# Replacements in a minibinder against a Halomonas flagellar protein

A lone tryptophan marked the site on the target, a flagellar protein from Halomonas. It sat on a helical surface of leucines and isoleucines, interspersed with arginines and glutamates.

Target sequence: MSHHHQLQRHEPSSSAALLEAYEALLARSSRMLDAARAADWEALIGQETGYVVDVERLRRREAELPLDAAEASRKADLLERILAQDLEIRERLLERREALATLIGSSRQTLALSRAYGPQKAPEVITMDDRRAPKKAP

Starting binder, 88 residues: DEEEEEEEEAFEAVKEFVSESRELFEEAEDDDEIKSELIDLVVIFIVGPRGFFTPEELKEIMEDADDFADKYGDLDGKGKELLDILAQ

The two are predicted to dock like this:
């Protein structure tokens, strides 16, 4: 008769540490998301090194640690939240790049108009201005 | 199964982001502020999913990003610092 198989399971301590690491990763991800929402890319980049290290460490530890059903459910919840934050960060990067693309396109359009409507083409605009509506003068 | 599919999609998204950003960088001409910000966005987009890539995929992305950073990243050094971290 096994009198007590309570060998002070080191695994519950290891599993608790793993879940704490997921919570720490969520906290870092939240700071990264805050930076992304503020378009503070330097702050976001400052978090990236630790994020990559944390993810790699968690990936290695997870492969070696079985979790019970409650622990697995908690991990899945934390991971879903982390991934949702990563998705929003990516969406904001794409949105900002599209905004930069618009700014670049405006600069290129101005250059193209300068080439197309240089001194030899200006007269056509003048004839329209005089006969229609007064232009807003600077 | 789903994990593998998500990793492949993330890898392809990073490659596409880098490729499209290189085109924008060329079109930005001498706008150093836009160029610097494009580098920041590219660096963040590469580094964020790094833990999901295979060693072969990481090598491909780092070589593509290294070429990008070599061309553009000396504007303020940010891209080079992160690429150095990725190379570890």
């Amino acid at each position: 008769m096994s009198h007590h198989h309570q060998l002070q399971r080191h695994e519950p301590s290891s599993s608790a540490a793993l879940l704490e690491a997921y919570e720490a990763l969520l906290a870092r991800s939240s700071r990264m998301l805050d930076a992304a929402r503020a378009a503070d890319w330097e702050a976001l980049i400052g978090q990236e090194t630790g994020y990559v290290v944390d993810v790699e460490r968690l990936r290695r530890r997870e492969a070696e640690l079985p979790l019970d059903a409650a622990e697995a459910s908690r991990k899945a919840d934390l991971l879903e939240r982390i991934l949702a934050q990563d998705l929003e960060i990516r969406e904001r990067l794409l949105e900002r790049r599209e905004a930069l693309a618009t700014l670049i396109g405006s600069s290129r359009q101005t250059l193209a108009l300068s080439r197309a409507y240089g001194p030899q083409k200006a007269p056509e605009v003048i004839t329209m201005d005089d006969r229609r509506a007064p232009k807003k003068a600077p | 199964d789903e994990e593998e599919e998500e990793e492949e999609e993330a890898f392809e998204a990073v490659k596409e982001f880098v490729s499209e950003s290189r085109e924008l960088f060329e079109e930005a001409e001498d706008d150093d502020e836009i160029k610097s910000e494009l580098i920041d966005l590219v660096v963040i987009f590469i580094v964020g999913p790094r833990g999901f890539f295979t060693p072969e995929e990481l090598k491909e992305i780092m070589e593509d990003a290294d070429d990008f950073a070599d061309k553009y990243g000396d504007l303020d050094g940010k891209g080079k610092e992160l690429l150095d971290i990725l190379a570890q």

All structures and binding outcomes here were computed, not measured. Each step began from the baseline, the best design up to that point.

## 1. F45->R

Binder F45, in helix 2, rested against target R90 and L93. In the computational screen, F45->R was predicted to strengthen binding, and it entered the baseline. The arginine kept both neighbours despite sharing R90's charge, while binder F17 gained contact with target L93. The contacts did not clearly explain the improvement.

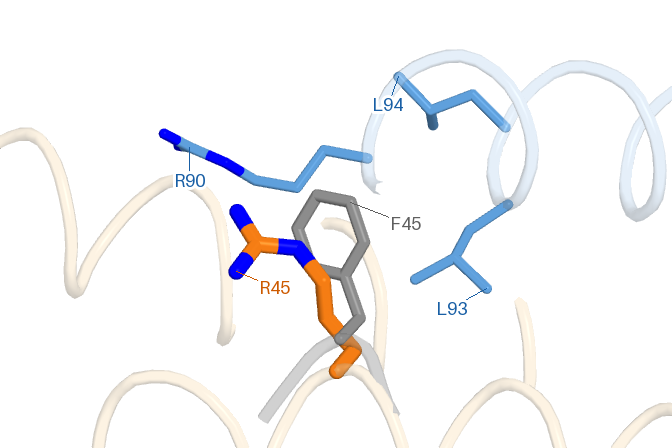
F45->R near target R90, L93 and L94, with the old side chain gray, the new one orange and target residues blue. The close-ups each come from a single predicted structure, whose polar contacts are dashed; the text counts only contacts that most of the models share.

## 2. L38->F, D40->N, R45->Y

Along binder helix 2, L38 touched target L100, D40 touched W41 and I45, and R45 touched R90 and L93. The variant's affinity was estimated to be lower than the baseline's. The pose shifted: binder F38 added target R97 and I104, N40 lost W41, and Y45 exchanged R90 for L94. Polar links to target R97 and R108 were lost or rearranged, possibly outweighing the new packing.

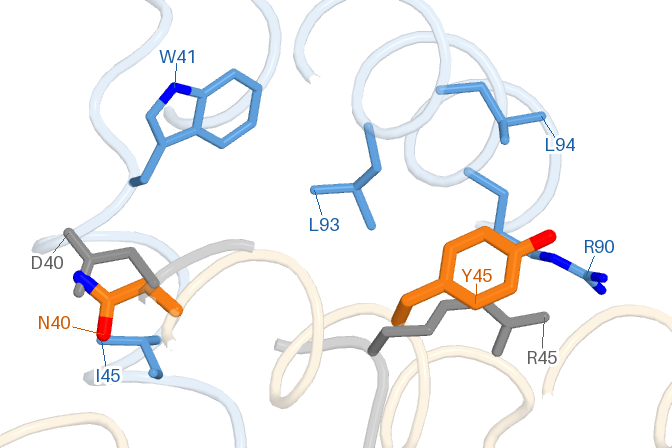
R45->Y and D40->N with target W41, I45, R90, L93 and L94.

## 3. A10->L, E37->Q, G51->N

Binder E37 hydrogen-bonded to target W41, formed a salt bridge with R96 and lay against L100; binder A10 and G51 had no stable contacts. The predicted binding verdict was roughly steady, and the baseline stood. Binder Q37 kept all three neighbours and hydrogen-bonded to R96, perhaps standing in adequately for glutamate. N51 reached target R59, while L10 stayed off the interface.

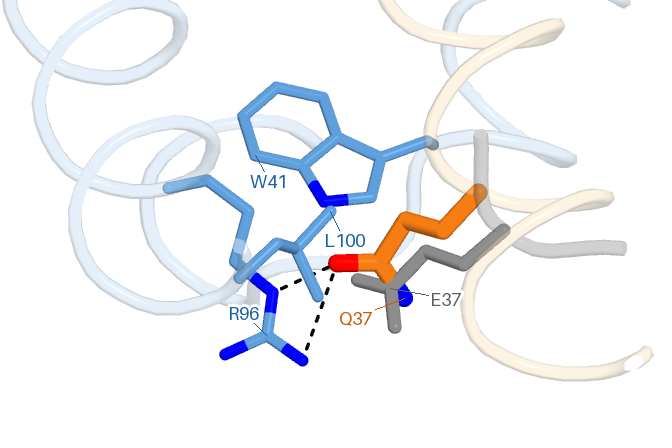
E37->Q beside target W41, R96 and L100.

## 4. E37->W

This replacement changed only the binder glutamate linking target W41 and R96. Introducing E37->W was expected to lower binding. Of its former partners, the position retained just target L100, suggesting that a large ring could not make up for the lost hydrogen bond and salt bridge.

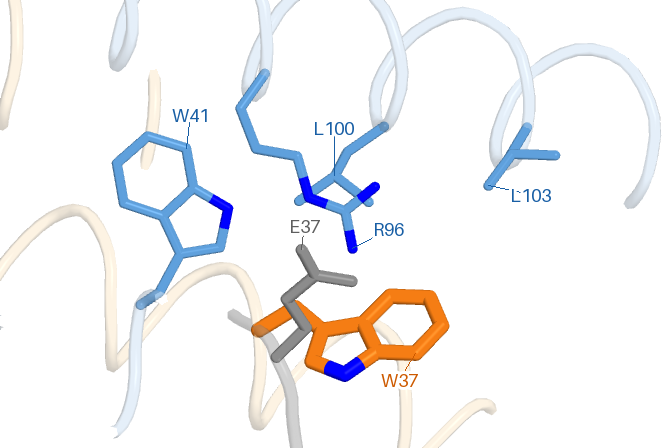
E37->W among target W41, R96, L100 and L103.

## 5. S21->Y, E37->I

Binder S21, in helix 1, hydrogen-bonded to target R97, while E37 engaged target W41, R96 and L100. The screen predicted that S21->Y with E37->I would weaken binding greatly. The variant could not be placed reliably on the target. Added bulk and lost polar bonds were plausible causes, but the two replacements could not be separated.

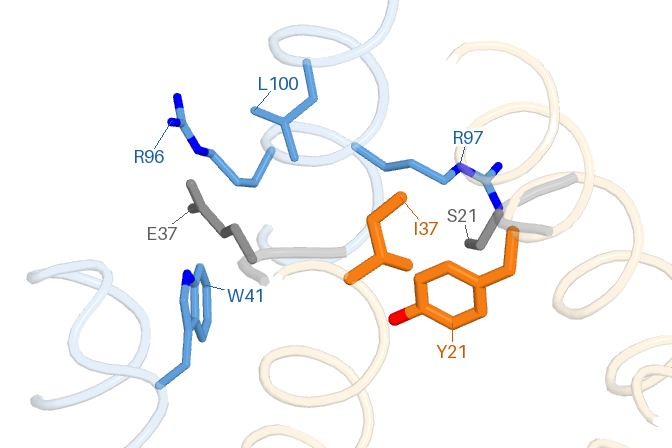
E37->I and S21->Y laid onto the earlier pose, with target W41, R96, R97 and L100.

## 6. V47->A, G79->A

Binder V47 leaned on target E48, and G79, in binder helix 4, had no lasting contact. Affinity was estimated to be higher than the baseline's, and both replacements were carried forward. A47 only grazed target E48 and V52, A79 stayed clear, and the salt bridge to target R108 passed from binder E29 to E27. Alanine favors helices more than valine or glycine does, so the benefit may have come from a steadier fold.

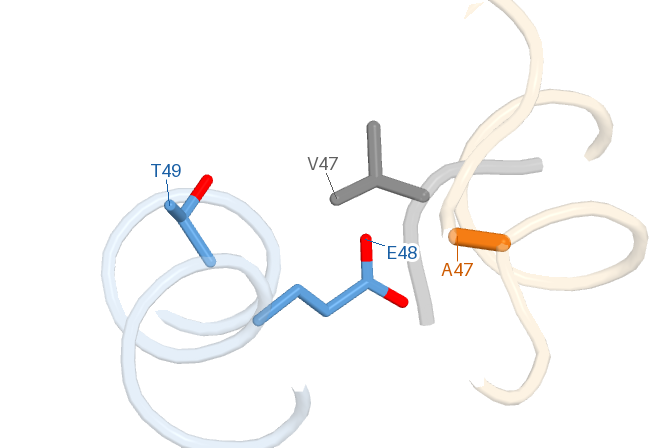
V47->A next to target E48 and T49.

## 7. L38->E

Binder L38 sat against target L100. The computed binding verdict for L38->E was much worse, and no dependable pose emerged. A carboxylate is costly to remove from water, and the neighbouring leucine probably offered it nothing in return, even with target R97 nearby.

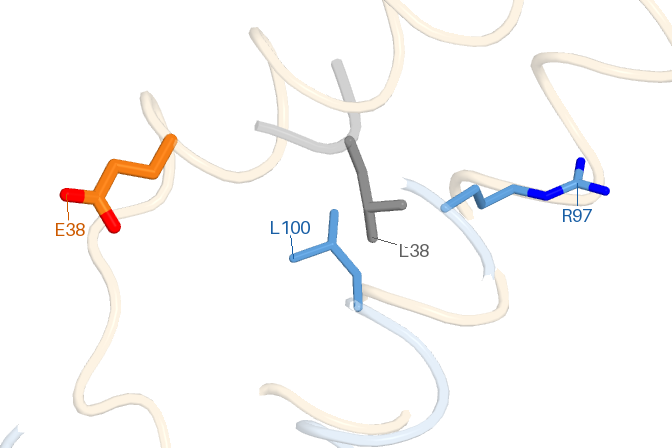
L38->E laid onto the earlier pose, with target R97 and L100.

## 8. E37->Q, R45->Y, F52->Y

Binder E37 contacted target W41, R96 and L100, R45 met target R90 and L93, and F52 had no regular partner. Introducing the three replacements was expected to lower binding. In a shifted pose, Q37 hydrogen-bonded to R96 but lost W41, Y45 kept both neighbours, and Y52 remained free. Since glutamine had been tolerated in step 3, suspicion fell on Y45, although no variant isolated it.

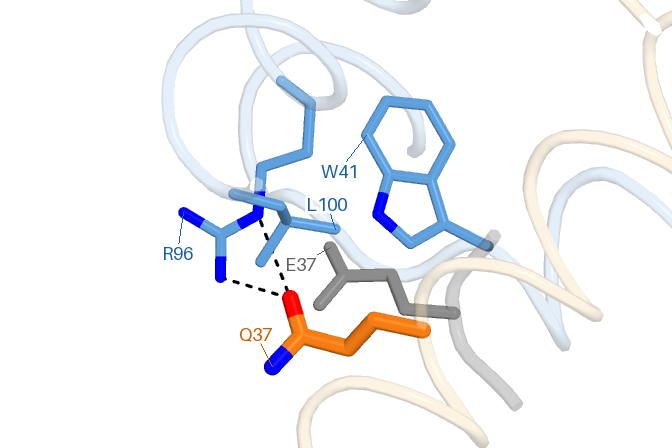
E37->Q with target W41, R96 and L100.

## 9. E20->P, I44->A, R45->E

Binder E20 paired with target R97, I44 nestled among target W41, L44, I45 and L93, and R45 lay against R90 and L93. The screen predicted weaker binding. The binder shifted, and E45 formed a salt bridge with R90, but P20 lost the one to R97 and A44 kept only target L44 and L93. Thinner packing and a proline within helix 1 may have outweighed the new charge pair.

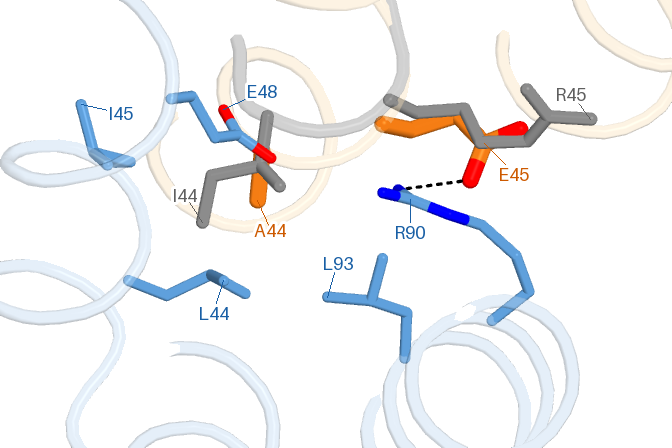
I44->A and R45->E near target L44, I45, R90 and L93, with the old binder laid onto the new pose.

## 10. E37->D, L38->R, L41->A

These binder residues together covered target W41, R96, R97 and L100. The variant's affinity was estimated to be far below the baseline's, and its placement was uncertain. Shortening the acid, putting a charge in place of one leucine and trimming the other could each have disrupted the middle of the interface.

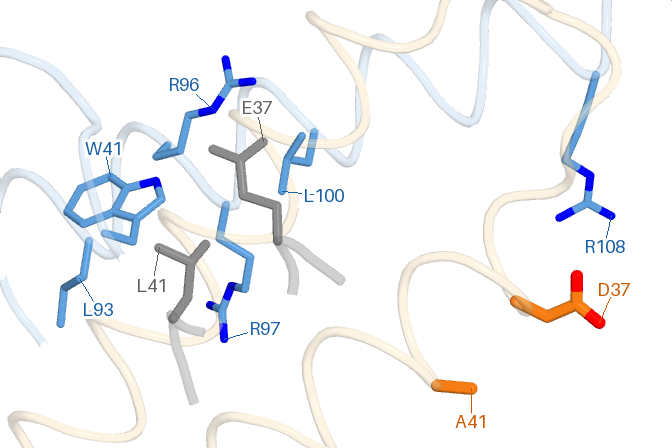
L41->A and E37->D laid onto the earlier pose, near target W41, R96, R97 and L100.

## 11. D40->K, L41->W

Binder D40 touched target W41 and I45, while binder L41 fitted against W41, R96 and R97. The modelled binding verdict was sharply worse. With no trustworthy pose, the reason remained a guess: tryptophan may have overfilled the leucine's space, or lysine may have been unwelcome near an arginine-rich surface.

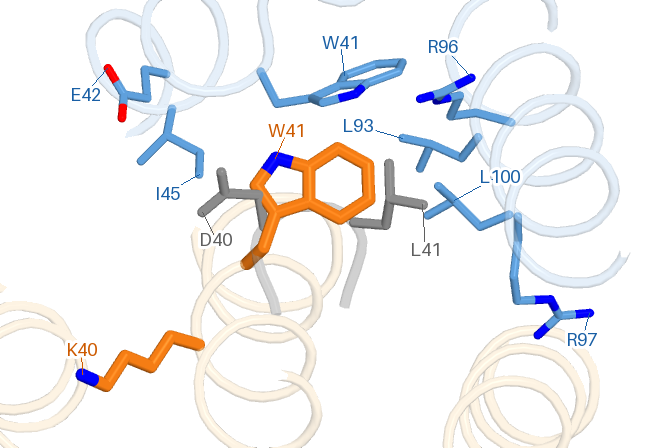
L41->W and D40->K laid onto the earlier pose, near target W41, I45, R96 and R97.

## 12. I44->N

Binder I44 occupied the hydrophobic patch formed by target W41, L44, I45 and L93. Introducing I44->N was expected to lower binding severely. The pose moved, and the asparagine hydrogen-bonded to the target backbone at W41 and I45 while still touching L44, I45 and L93. Those bonds apparently did not repay the cost of placing an amide among nonpolar side chains.

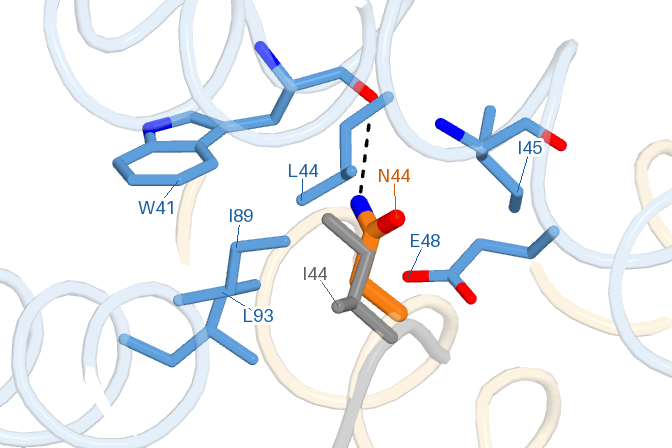
I44->N amid target W41, L44, I45 and L93.

## 13. S36->K, P49->A, F52->Y

In binder helix 2, P49 brushed target V52, while S36 and F52 had no consistent contacts. The screen predicted stronger binding, and all three replacements joined the baseline. K36 and Y52 only skimmed target E42 and L83, respectively, and A49 had no stable partner. However, the pose shifted, bringing binder L82 against target I45 and E48, and binder A47 against E48. Removing a helical proline may have allowed this, though the credit belonged to the group.

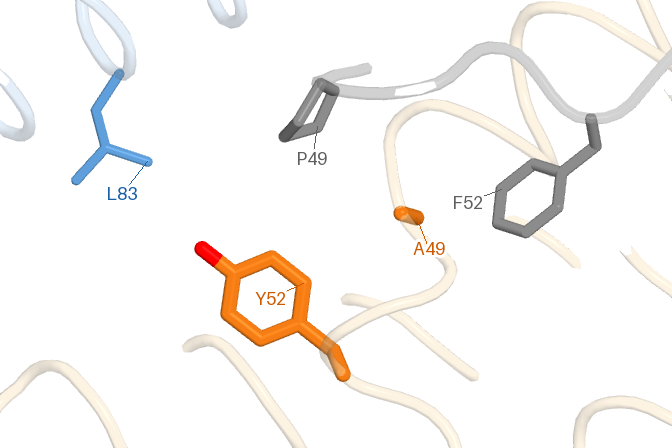
P49->A and F52->Y with target L83, the old binder laid onto the new pose.

## 14. E27->W, E37->W, I44->L

Binder E27 touched target R108, E37 linked target W41 and R96, and I44 filled the hydrophobic patch. Affinity was estimated to be far lower than the baseline's, with no credible bound arrangement. E37->W had been unfavorable alone and probably contributed, while the other two may have compounded the loss.

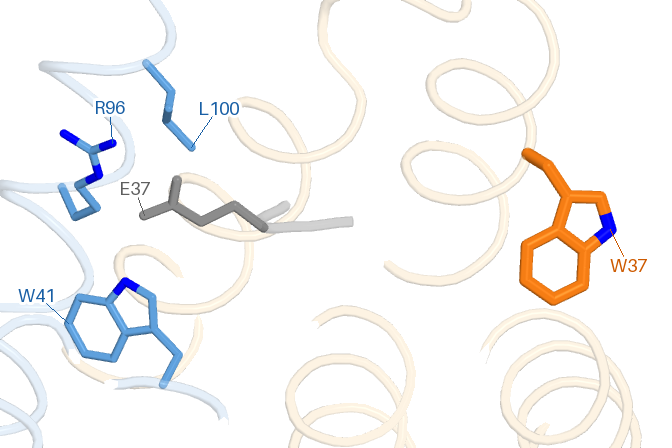
E37->W laid onto the earlier pose, with target W41, R96 and L100.

## 15. A47->G, L82->I

Binder A47 rested on target E48, and L82, in helix 4, on target I45, E48 and T49. The predicted binding verdict was worse. G47 made only glancing contact with target E48, Y51 and V52, and I82 lost T49. Reduced packing or less stable helices could have been responsible.

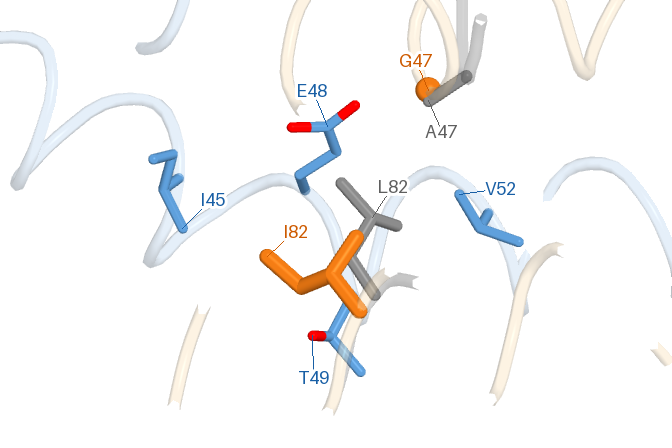
L82->I and A47->G beside target I45, E48, T49 and V52.

## 16. P55->D

Binder P55, in helix 3, had no persistent target contact. Introducing P55->D was expected to leave binding about intact, and the baseline was retained. The aspartate also lay away from the target, which likely explained the indifference.

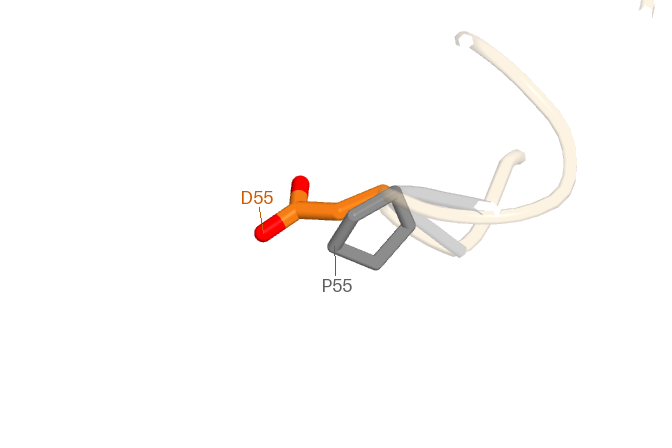
P55->D with the old binder laid onto the new pose and no target residue close enough to draw.

## The final design and what the target wanted

The best design came from step 13 and carried S36->K, F45->R, V47->A, P49->A, F52->Y and G79->A. It was predicted to bind far better than the start, with a confidently modelled interface.

Final sequence: DEEEEEEEEAFEAVKEFVSESRELFEEAEDDDEIKKELIDLVVIRIAGARGYFTPEELKEIMEDADDFADKYGDLDGKAKELLDILAQ

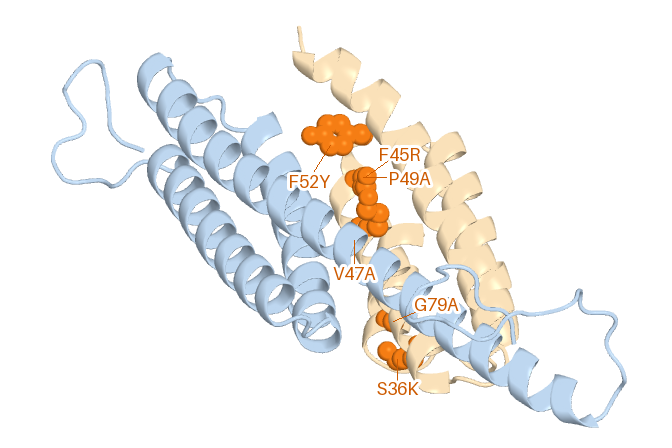
The final complex, with the target pale blue, the binder pale orange and side chains differing from the start as orange spheres.

The predictions favored an aliphatic face on binder helix 2: L38 against target L100, I44 in the patch beside target W41 and, less certainly, L41 between them. Binder position 37 suited glutamate, or possibly glutamine, able to bond with target R96. Arginine outperformed phenylalanine at binder position 45, despite the nearby like charge.

Around this core, binder F17, E20 and L24 held target R97, E29 paired with target R108, and L82 covered target I45, E48 and T49. Helix-friendly alanines at binder positions 47, 49 and 79 featured in favored combinations.

The predictions most clearly disfavored an acid at binder position 38, a polar amide at 44 and tryptophan at 37. Combinations with tyrosine at 45, or a much larger or smaller residue at 41, also fared poorly.